Researcher: The surface this minibinder covers is a patch of strands and loops on bacteriophage lambda head decoration protein D.

The target sequence is MALTAPRNTLARTGDVLDFPVAASTTIHQGALVALSAGYAAPGATATGLVAIGRAEESATAVSAGDAKVRVRRGTFKFANSASGDLIAQADVGADCYIVDDATVAKTNGTNTRSRAGKIVAVDTDGVWVQIGLGQ

The starting binder is SSSSDLSEEEQREMREWFEDIMRNIDERMEEADEDPDGPNYAEIRRNLEANRRFLERFFREQLGES

Predicted starting complex, target first:
Amino acid sequence: MALTAPRNTLARTGDVLDFPVAASTTIHQGALVALSAGYAAPGATATGLVAIGRAEESATAVSAGDAKVRVRRGTFKFANSASGDLIAQADVGADCYIVDDATVAKTNGTNTRSRAGKIVAVDTDGVWVQIGLGQ
Amino acid sequence: SSSSDLSEEEQREMREWFEDIMRNIDERMEEADEDPDGPNYAEIRRNLEANRRFLERFFREQLGES
Repeated sequence: MALTAPRNTLARTGDVLDFPVAASTTIHQGALVALSAGYAAPGATATGLVAIGRAEESATAVSAGDAKVRVRRGTFKFANSASGDLIAQADVGADCYIVDDATVAKTNGTNTRSRAGKIVAVDTDGVWVQIGLGQ
Repeated sequence: SSSSDLSEEEQREMREWFEDIMRNIDERMEEADEDPDGPNYAEIRRNLEANRRFLERFFREQLGES
């Protein structure tokens, strides 16, 4: 029998997951999200972070794990860096590194930055970065 | 348990996500191990290992693996 009214249904996809958020942390929609000691946090200049994707909506936790952040894997645009860390067309195909939750850089800053993802394209206002996809 | 709530496509996408992240972690640990006297080696190793352990449990739960 065909539908005669709207229905509520649950949906889930393999490219979006909810991750627990670190204590005293706000993650903004559109942020580069990384794991820090097993909790989601906004991307930052730090060692040992693991990039997991982009935040699809904002989330705030008081204690660790009080909230979940919805993270999507995929290819997203972030701000470029400047000078020696500027990402250029010649860098397409190489890895780039997390500066903050909106910015990527060409180098790992002498082991001070963590990998963000693979550079897919560069344009005048940002860098397209593939996060959480096999390459 | 099995992946009763996931379509075959969703399972494949989650498995690809997991495998990509684990490959990246393992590559970064291997790179760090090539220069264990390099800057931040112990911190990098510790943090990557912690995140690796979390992700293994997290994705097993999402995929319903035993």

Modeller: The binder lays two helices across that patch. All the structures and binding changes we discuss are computed, not measured.

Researcher: Binder Pro39, in the loop between the helices, touches target Thr110 and Asn111, while Phe54 in helix 2 rests on target Pro20 and Gly38. Does Pro39Phe+Phe54Tyr tend to improve or spoil binding?

Modeller: It is predicted to spoil it badly, and the binder has no reliable placement. Losing proline may loosen the turn, or the added hydroxyl may not fit, but the two can't be separated. The starting design remains the running best.

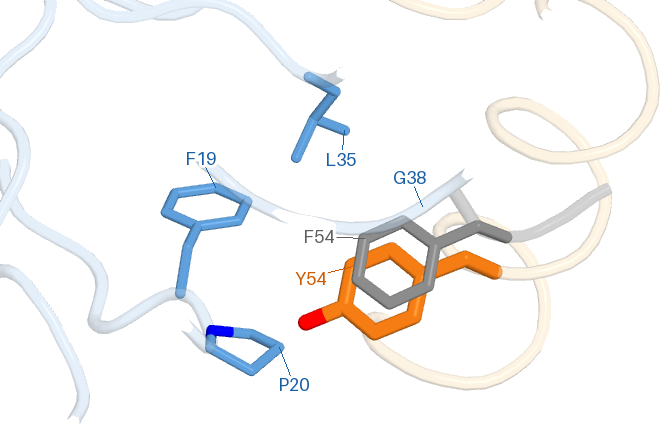
Phe54Tyr near target Phe19, Pro20, Leu35 and Gly38, with the old side chain gray, the new one orange and target residues blue. These views use one predicted model apiece and draw its polar contacts as dashes; the text counts only contacts that most of the models share.

Researcher: In helix 2, Ile44 contacts target Thr47 and Asn111, and Phe58 contacts target Phe19. What happens with Ile44Val+Phe58Pro?

Modeller: Predicted binding falls sharply, again without a dependable pose, so the pair is dropped. Proline removes an aromatic contact and probably disrupts the helix, though valine could contribute.

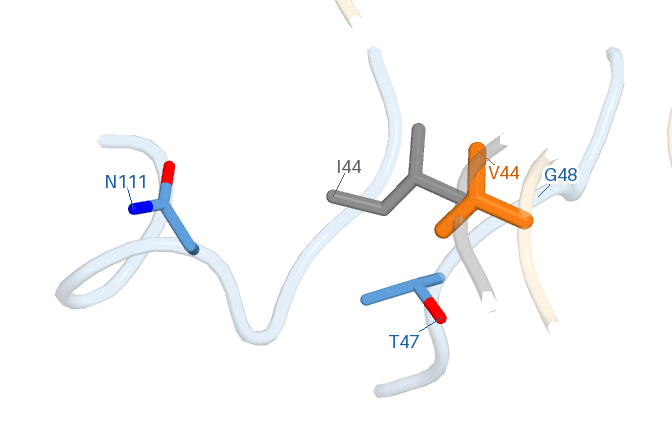
Ile44Val beside target Thr47, Gly48 and Asn111.

Researcher: Asp5, in the binder's opening loop, has no lasting contact, and Met14 in helix 1 touches target Leu17. Does Asp5Asn+Met14Leu reduce the hold?

Modeller: No, the predicted hold is about the same. Asn5 stays free, and Leu14 touches target Gly14 and Leu17, apparently an even hydrophobic exchange. Neither is kept.

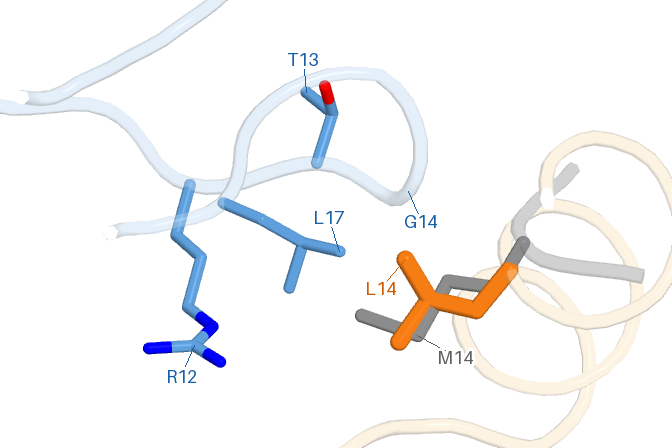
Met14Leu with target Arg12, Thr13, Gly14 and Leu17.

Researcher: Asp20 in helix 1 lies against target Leu133. Does Asp20Ala help or harm?

Modeller: It improves predicted binding and becomes the running best. Ala20 sits on target Gly132, and binder Ile21 and Phe54 gain contacts with target Ile52 and Phe19, although the binder's turn loses hydrogen bonds to target Asn111. A small, uncharged, helix-favoring residue probably settles more easily against this nonpolar spot.

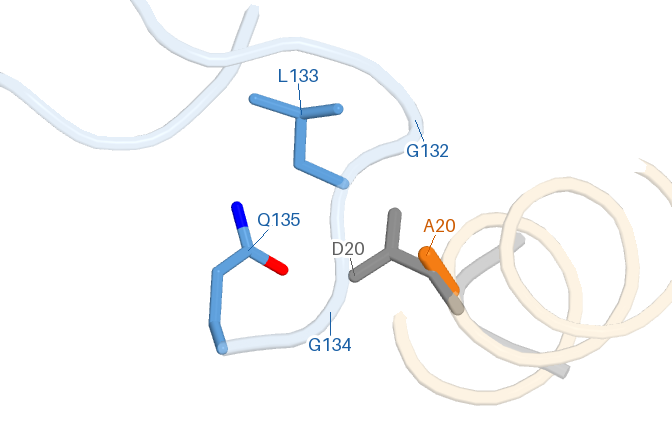
Asp20Ala facing target Gly132, Leu133, Gly134 and Gln135.

Researcher: Asn51 in helix 2 hydrogen-bonds to the target backbone at Leu35, Ala37, Gly38 and Gly48. What does Asn51Asp do?

Modeller: Computed binding stays roughly level. Asp51 retains the bonds to Ala37 and Gly38 but loses the others, plausibly because aspartate accepts hydrogen bonds and cannot donate them. The contacts don't explain why that costs so little. Asn51 stays.

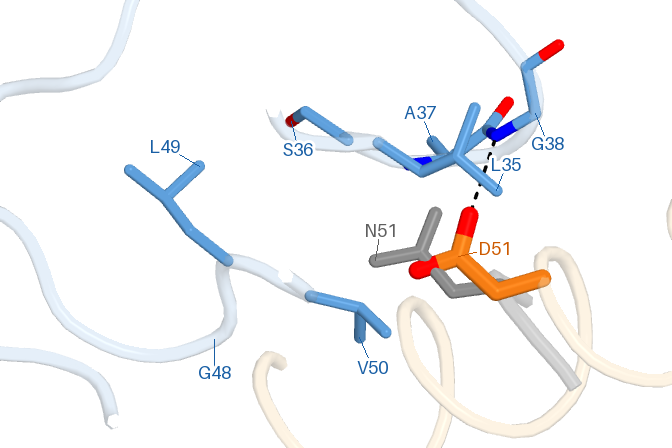
Asn51Asp among target Leu35, Ala37, Gly38, Gly48 and Val50.

Researcher: Trp17 in helix 1 nestles among target residues including Leu17, Phe19, Arg73 and Gly132, and hydrogen-bonds to the target's Ile52 backbone. Binder Glu27 is near target Asp95, and Leu55 touches target Leu35. Does Trp17Lys+Glu27Trp+Leu55Tyr weaken the hold?

Modeller: Yes, the predicted hold is greatly reduced, and no trustworthy pose emerges. I suspect the replacement of a large ring with a positive charge beside target arginines, but any of these mutations could be responsible. All are discarded.

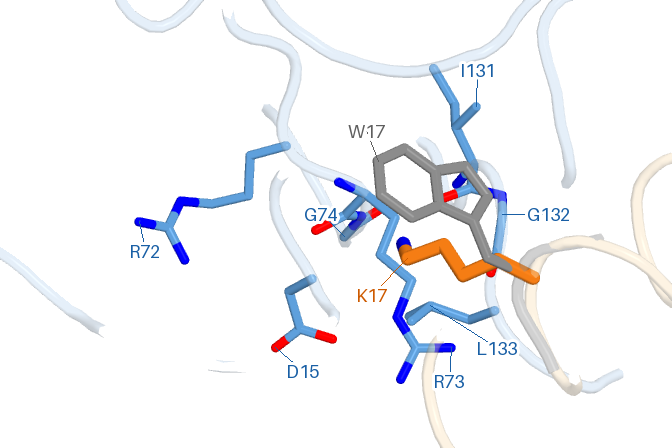
Trp17Lys, overlaid on the earlier design's pose, near target Asp15, Arg72, Arg73 and Gly132.

Researcher: In helix 1, Met22 makes no consistent contact, and Arg28 lies against target Arg115. Does Met22Val+Arg28Gln improve or spoil binding?

Modeller: It improves it in the prediction, and both join the running best. Gln28 hydrogen-bonds to the target's Leu49 backbone and touches Ser114 and Arg115, while binder Asn24 gains a bond to that arginine's backbone. Relief of repulsion between arginines is a likely reason. Val22 remains off the interface, but its contribution isn't isolated.

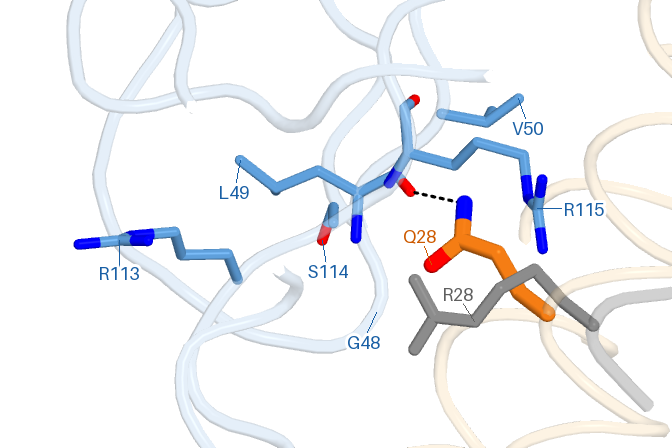
Arg28Gln beside target Leu49, Ser114 and Arg115.

Researcher: Met14 now touches target Gly14 and Leu17. What happens with Met14Leu alone?

Modeller: Predicted binding stays put. Leucine meets the same partners, suggesting that either hydrophobic side chain serves. The running best keeps methionine.

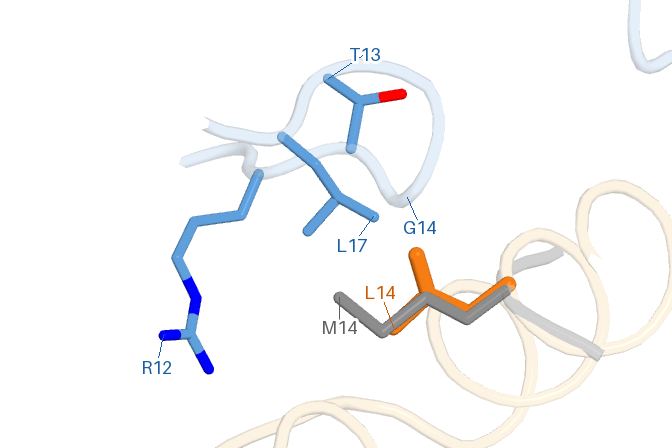
Met14Leu near target Gly14 and Leu17.

Researcher: Leu6 in the opening loop grazes target Arg12. Glu13 in helix 1 touches target Gly14 and Arg73, near Asp15, and Glu43 in helix 2 currently has no stable partner. Does Leu6Lys+Glu13Asp+Glu43Asp loosen the hold?

Modeller: No, the modelled hold is essentially unaffected. Asp13 forms a salt bridge with target Arg73, Lys6 puts a positive charge near target Arg12, and Asp43 stays unengaged. The effects may cancel or simply be small. None carries forward.

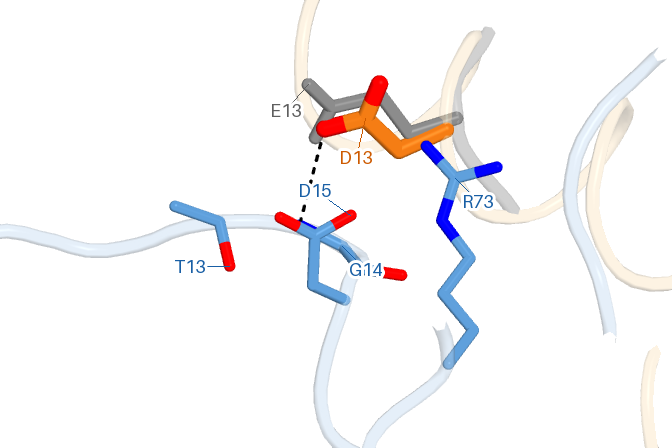
Glu13Asp with target Thr13, Gly14, Asp15 and Arg73.

Researcher: Leu55 in helix 2 leans on target Leu35. Does Leu55Ile by itself help or harm?

Modeller: The prediction suggests neither. Isoleucine still meets Leu35, presumably supplying similar hydrophobic bulk. The running best is unchanged.

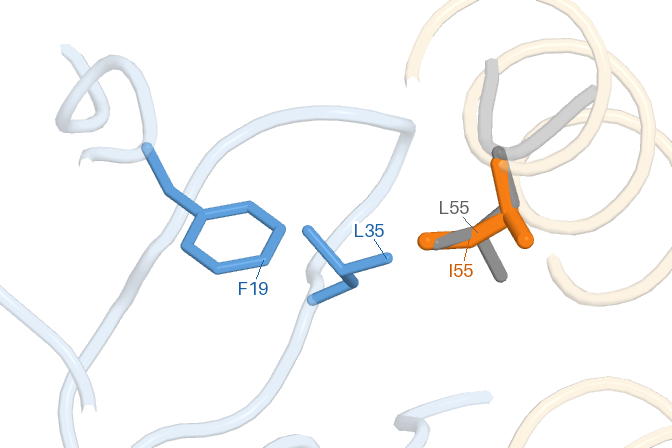
Leu55Ile near target Phe19 and Leu35.

Researcher: Trp17 spans the target's Gly14 to Leu17 stretch, Phe19, Val71 to Arg73 and Gly132, with its bond to the Ile52 backbone. What does Trp17Ala do?

Modeller: Predicted binding decreases steeply. Alanine reaches only target Arg73, and binder Glu13 and Met14 lose contacts too. This single mutation suggests that the indole anchors helix 1, filling space and donating a hydrogen bond as a methyl group cannot. Trp17 stays.

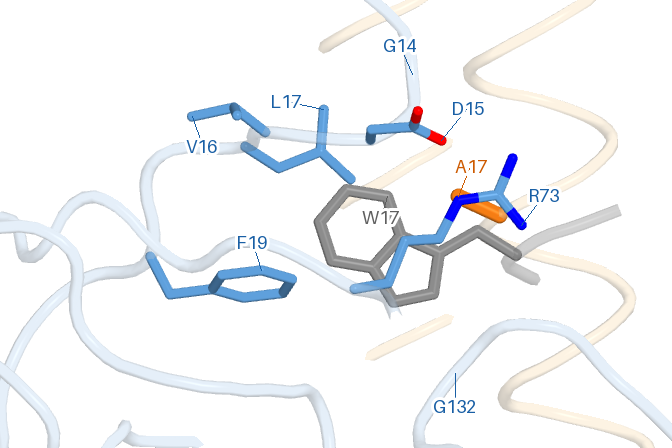
Trp17Ala amid target Asp15, Val16, Leu17, Phe19, Arg73 and Gly132.

Researcher: Ile21 in helix 1 contacts target Val50 and Ile52. In helix 2, Ala50 has no regular partner and Leu55 touches target Leu35. Does Ile21Leu+Ala50Ile+Leu55Ile reduce the hold?

Modeller: No, the predicted hold becomes firmer, making this the running best. Leu21 keeps the same partners, Ile50 reaches target Ala37, and Ile55 adds target Val50. Fuller hydrophobic packing probably explains it. Since Leu55Ile alone made little difference, the gain likely needs at least one of the other mutations.

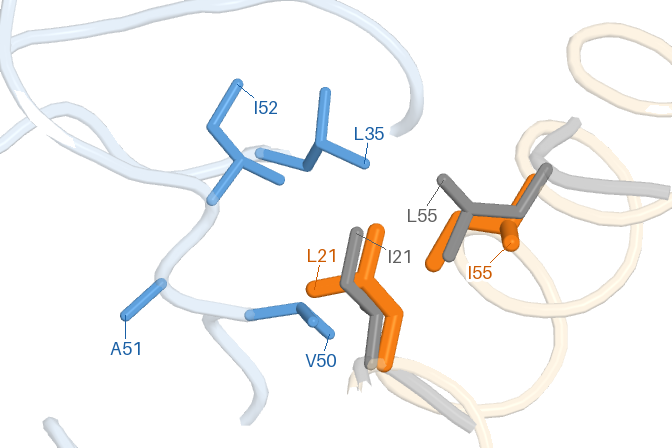
Ile21Leu and Leu55Ile around target Leu35, Val50 and Ile52.

Researcher: Gln62, late in helix 2, touches target Leu17. Does Gln62Ile improve or spoil binding?

Modeller: It seems to do neither in the model. Ile62 also touches Leu17, and this edge may be too exposed to reward extra hydrophobicity. Glutamine is retained.

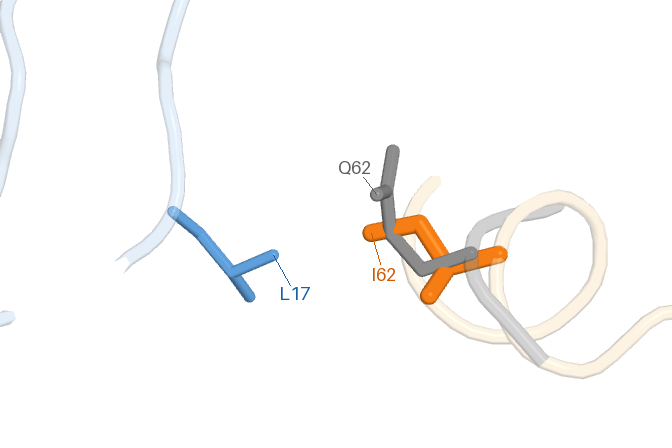
Gln62Ile next to target Leu17.

Researcher: Glu43 now hydrogen-bonds to target Thr47. What happens with Glu43Asp alone?

Modeller: Expected binding hardly moves, although the shorter side chain only brushes Thr47. That bond comes and goes between designs, so it probably contributes little. We keep Glu43.

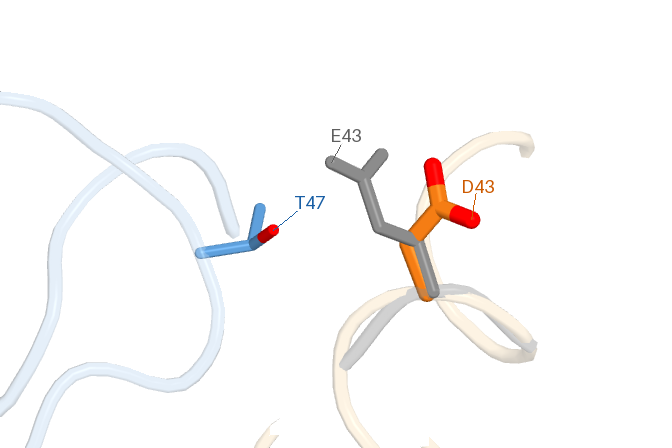
Glu43Asp next to target Thr47.

Researcher: Leu6 skims target Arg12. Glu13 hydrogen-bonds to target Thr13 and Gly14 and touches Asp15 and Arg73, while Met14 rests on target Gly14 and Leu17. Does Leu6Phe+Glu13Ser+Met14Ile weaken the hold?

Modeller: No, the computed hold is much the same. Phe6 lies against target Arg12, Ser13 hydrogen-bonds to target Arg73, and Ile14 keeps methionine's partners. This end of the interface appears tolerant. The set isn't adopted.

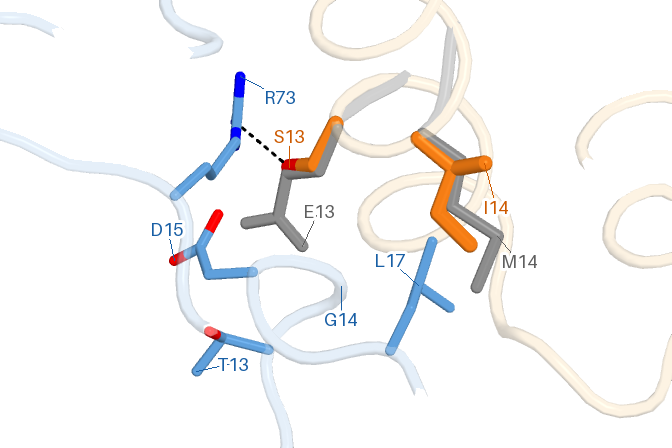
Glu13Ser and Met14Ile with target Thr13, Gly14, Asp15, Leu17 and Arg73.

Researcher: Ala20 sits on target Gly132 and Leu133, Glu31 in helix 1 hydrogen-bonds to target Tyr97 and Asn108, and Phe58 covers target Leu17 and Phe19. Does Ala20Phe+Glu31Met+Phe58Leu help or harm?

Modeller: It harms predicted binding severely and is set aside. Phe20 presses on target Arg115, Ile131 and Gly132, and binder Asn24 loses its grip on Arg115. Met31 forfeits the hydrogen bonds, and Leu58 no longer reaches target Leu17. Crowding, lost polar bonds and thinner packing could each contribute.

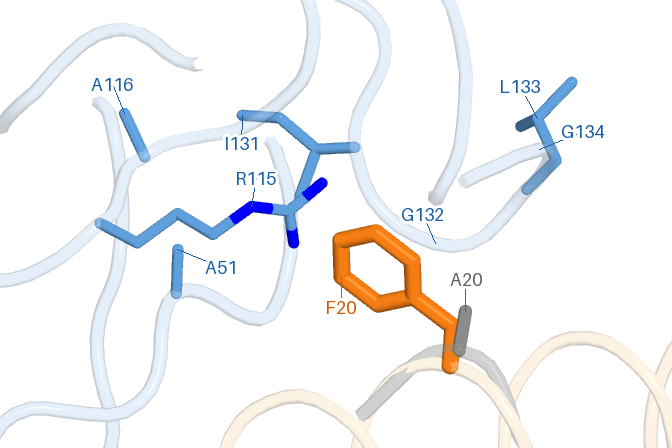
Ala20Phe near target Arg115, Ile131, Gly132 and Leu133.

Researcher: Ile25 in helix 1 touches target Val50. What does Ile25Leu do?

Modeller: Predicted binding holds steady. Leucine keeps that contact, so the exact branching seems unimportant here. Ile25 remains.

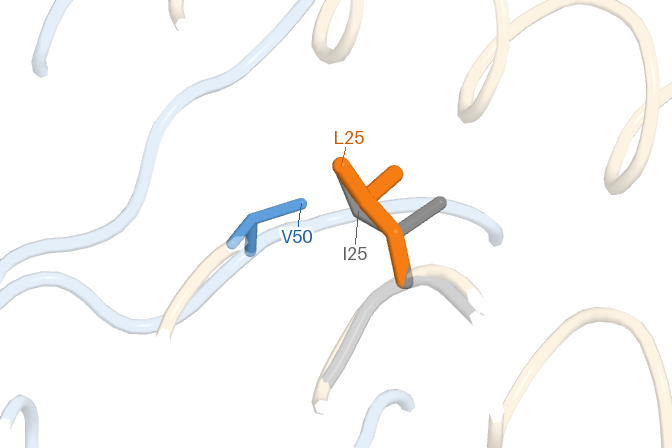
Ile25Leu against target Val50.

Researcher: Glu27 in helix 1 forms a salt bridge with target Arg115 but is close to negatively charged target Asp95. Does Glu27Tyr reduce the hold?

Modeller: No, the predicted hold is about equal. Tyr27 hydrogen-bonds to target Asp95 and Tyr97 and lies against Arg115, but the salt bridge goes, as does binder Asn24's bond to the Arg115 backbone. The trade appears even, and Glu27 stays.

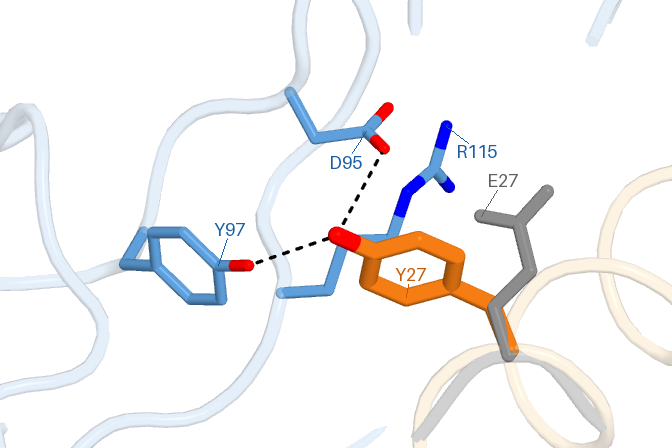
Glu27Tyr among target Asp95, Tyr97 and Arg115.

Researcher: Which design is best overall?

Modeller: The one from the Ile21Leu+Ala50Ile+Leu55Ile step, which also carries Asp20Ala and Met22Val+Arg28Gln. It is predicted to bind far better than the start, with a confidently modelled interface.

Its sequence is SSSSDLSEEEQREMREWFEALVRNIDEQMEEADEDPDGPNYAEIRRNLEINRRFIERFFREQLGES

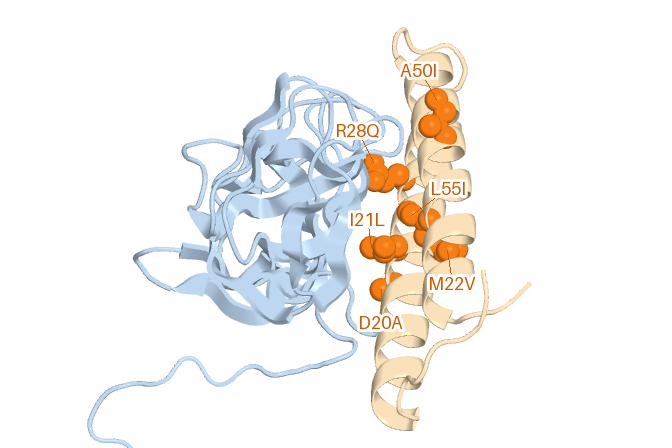
The final complex, with the target pale blue, the binder pale orange and side chains that differ from the start as orange spheres.

Researcher: What does this target want from a binder?

Modeller: The predictions favor tryptophan at binder position 17, the clearest anchor, and a small uncharged residue at 20, against target Gly132 and Leu133. They favor aliphatic side chains at 21, 25, 50 and 55, over target Val50, Ile52, Leu35 and Ala37. The best design also keeps Phe54 and Phe58 around target Phe19, though neither was changed alone.

Around that hydrophobic center, it uses polar side chains: Asn24, Gln28 and Asn51 bond to the target backbone, and Glu31 to target Tyr97 and Asn108. Binder positions 13, 14, 27, 43 and 62 tolerate substitutions, and new contacts there don't necessarily raise predicted binding.

Above all, the predictions argue against removing the tryptophan. Less certainly, because the evidence comes from combined mutations, they disfavor a positive charge at 28 beside target Arg115, bulk at 20, proline within helix 2, and replacing Pro39 and Phe54 together.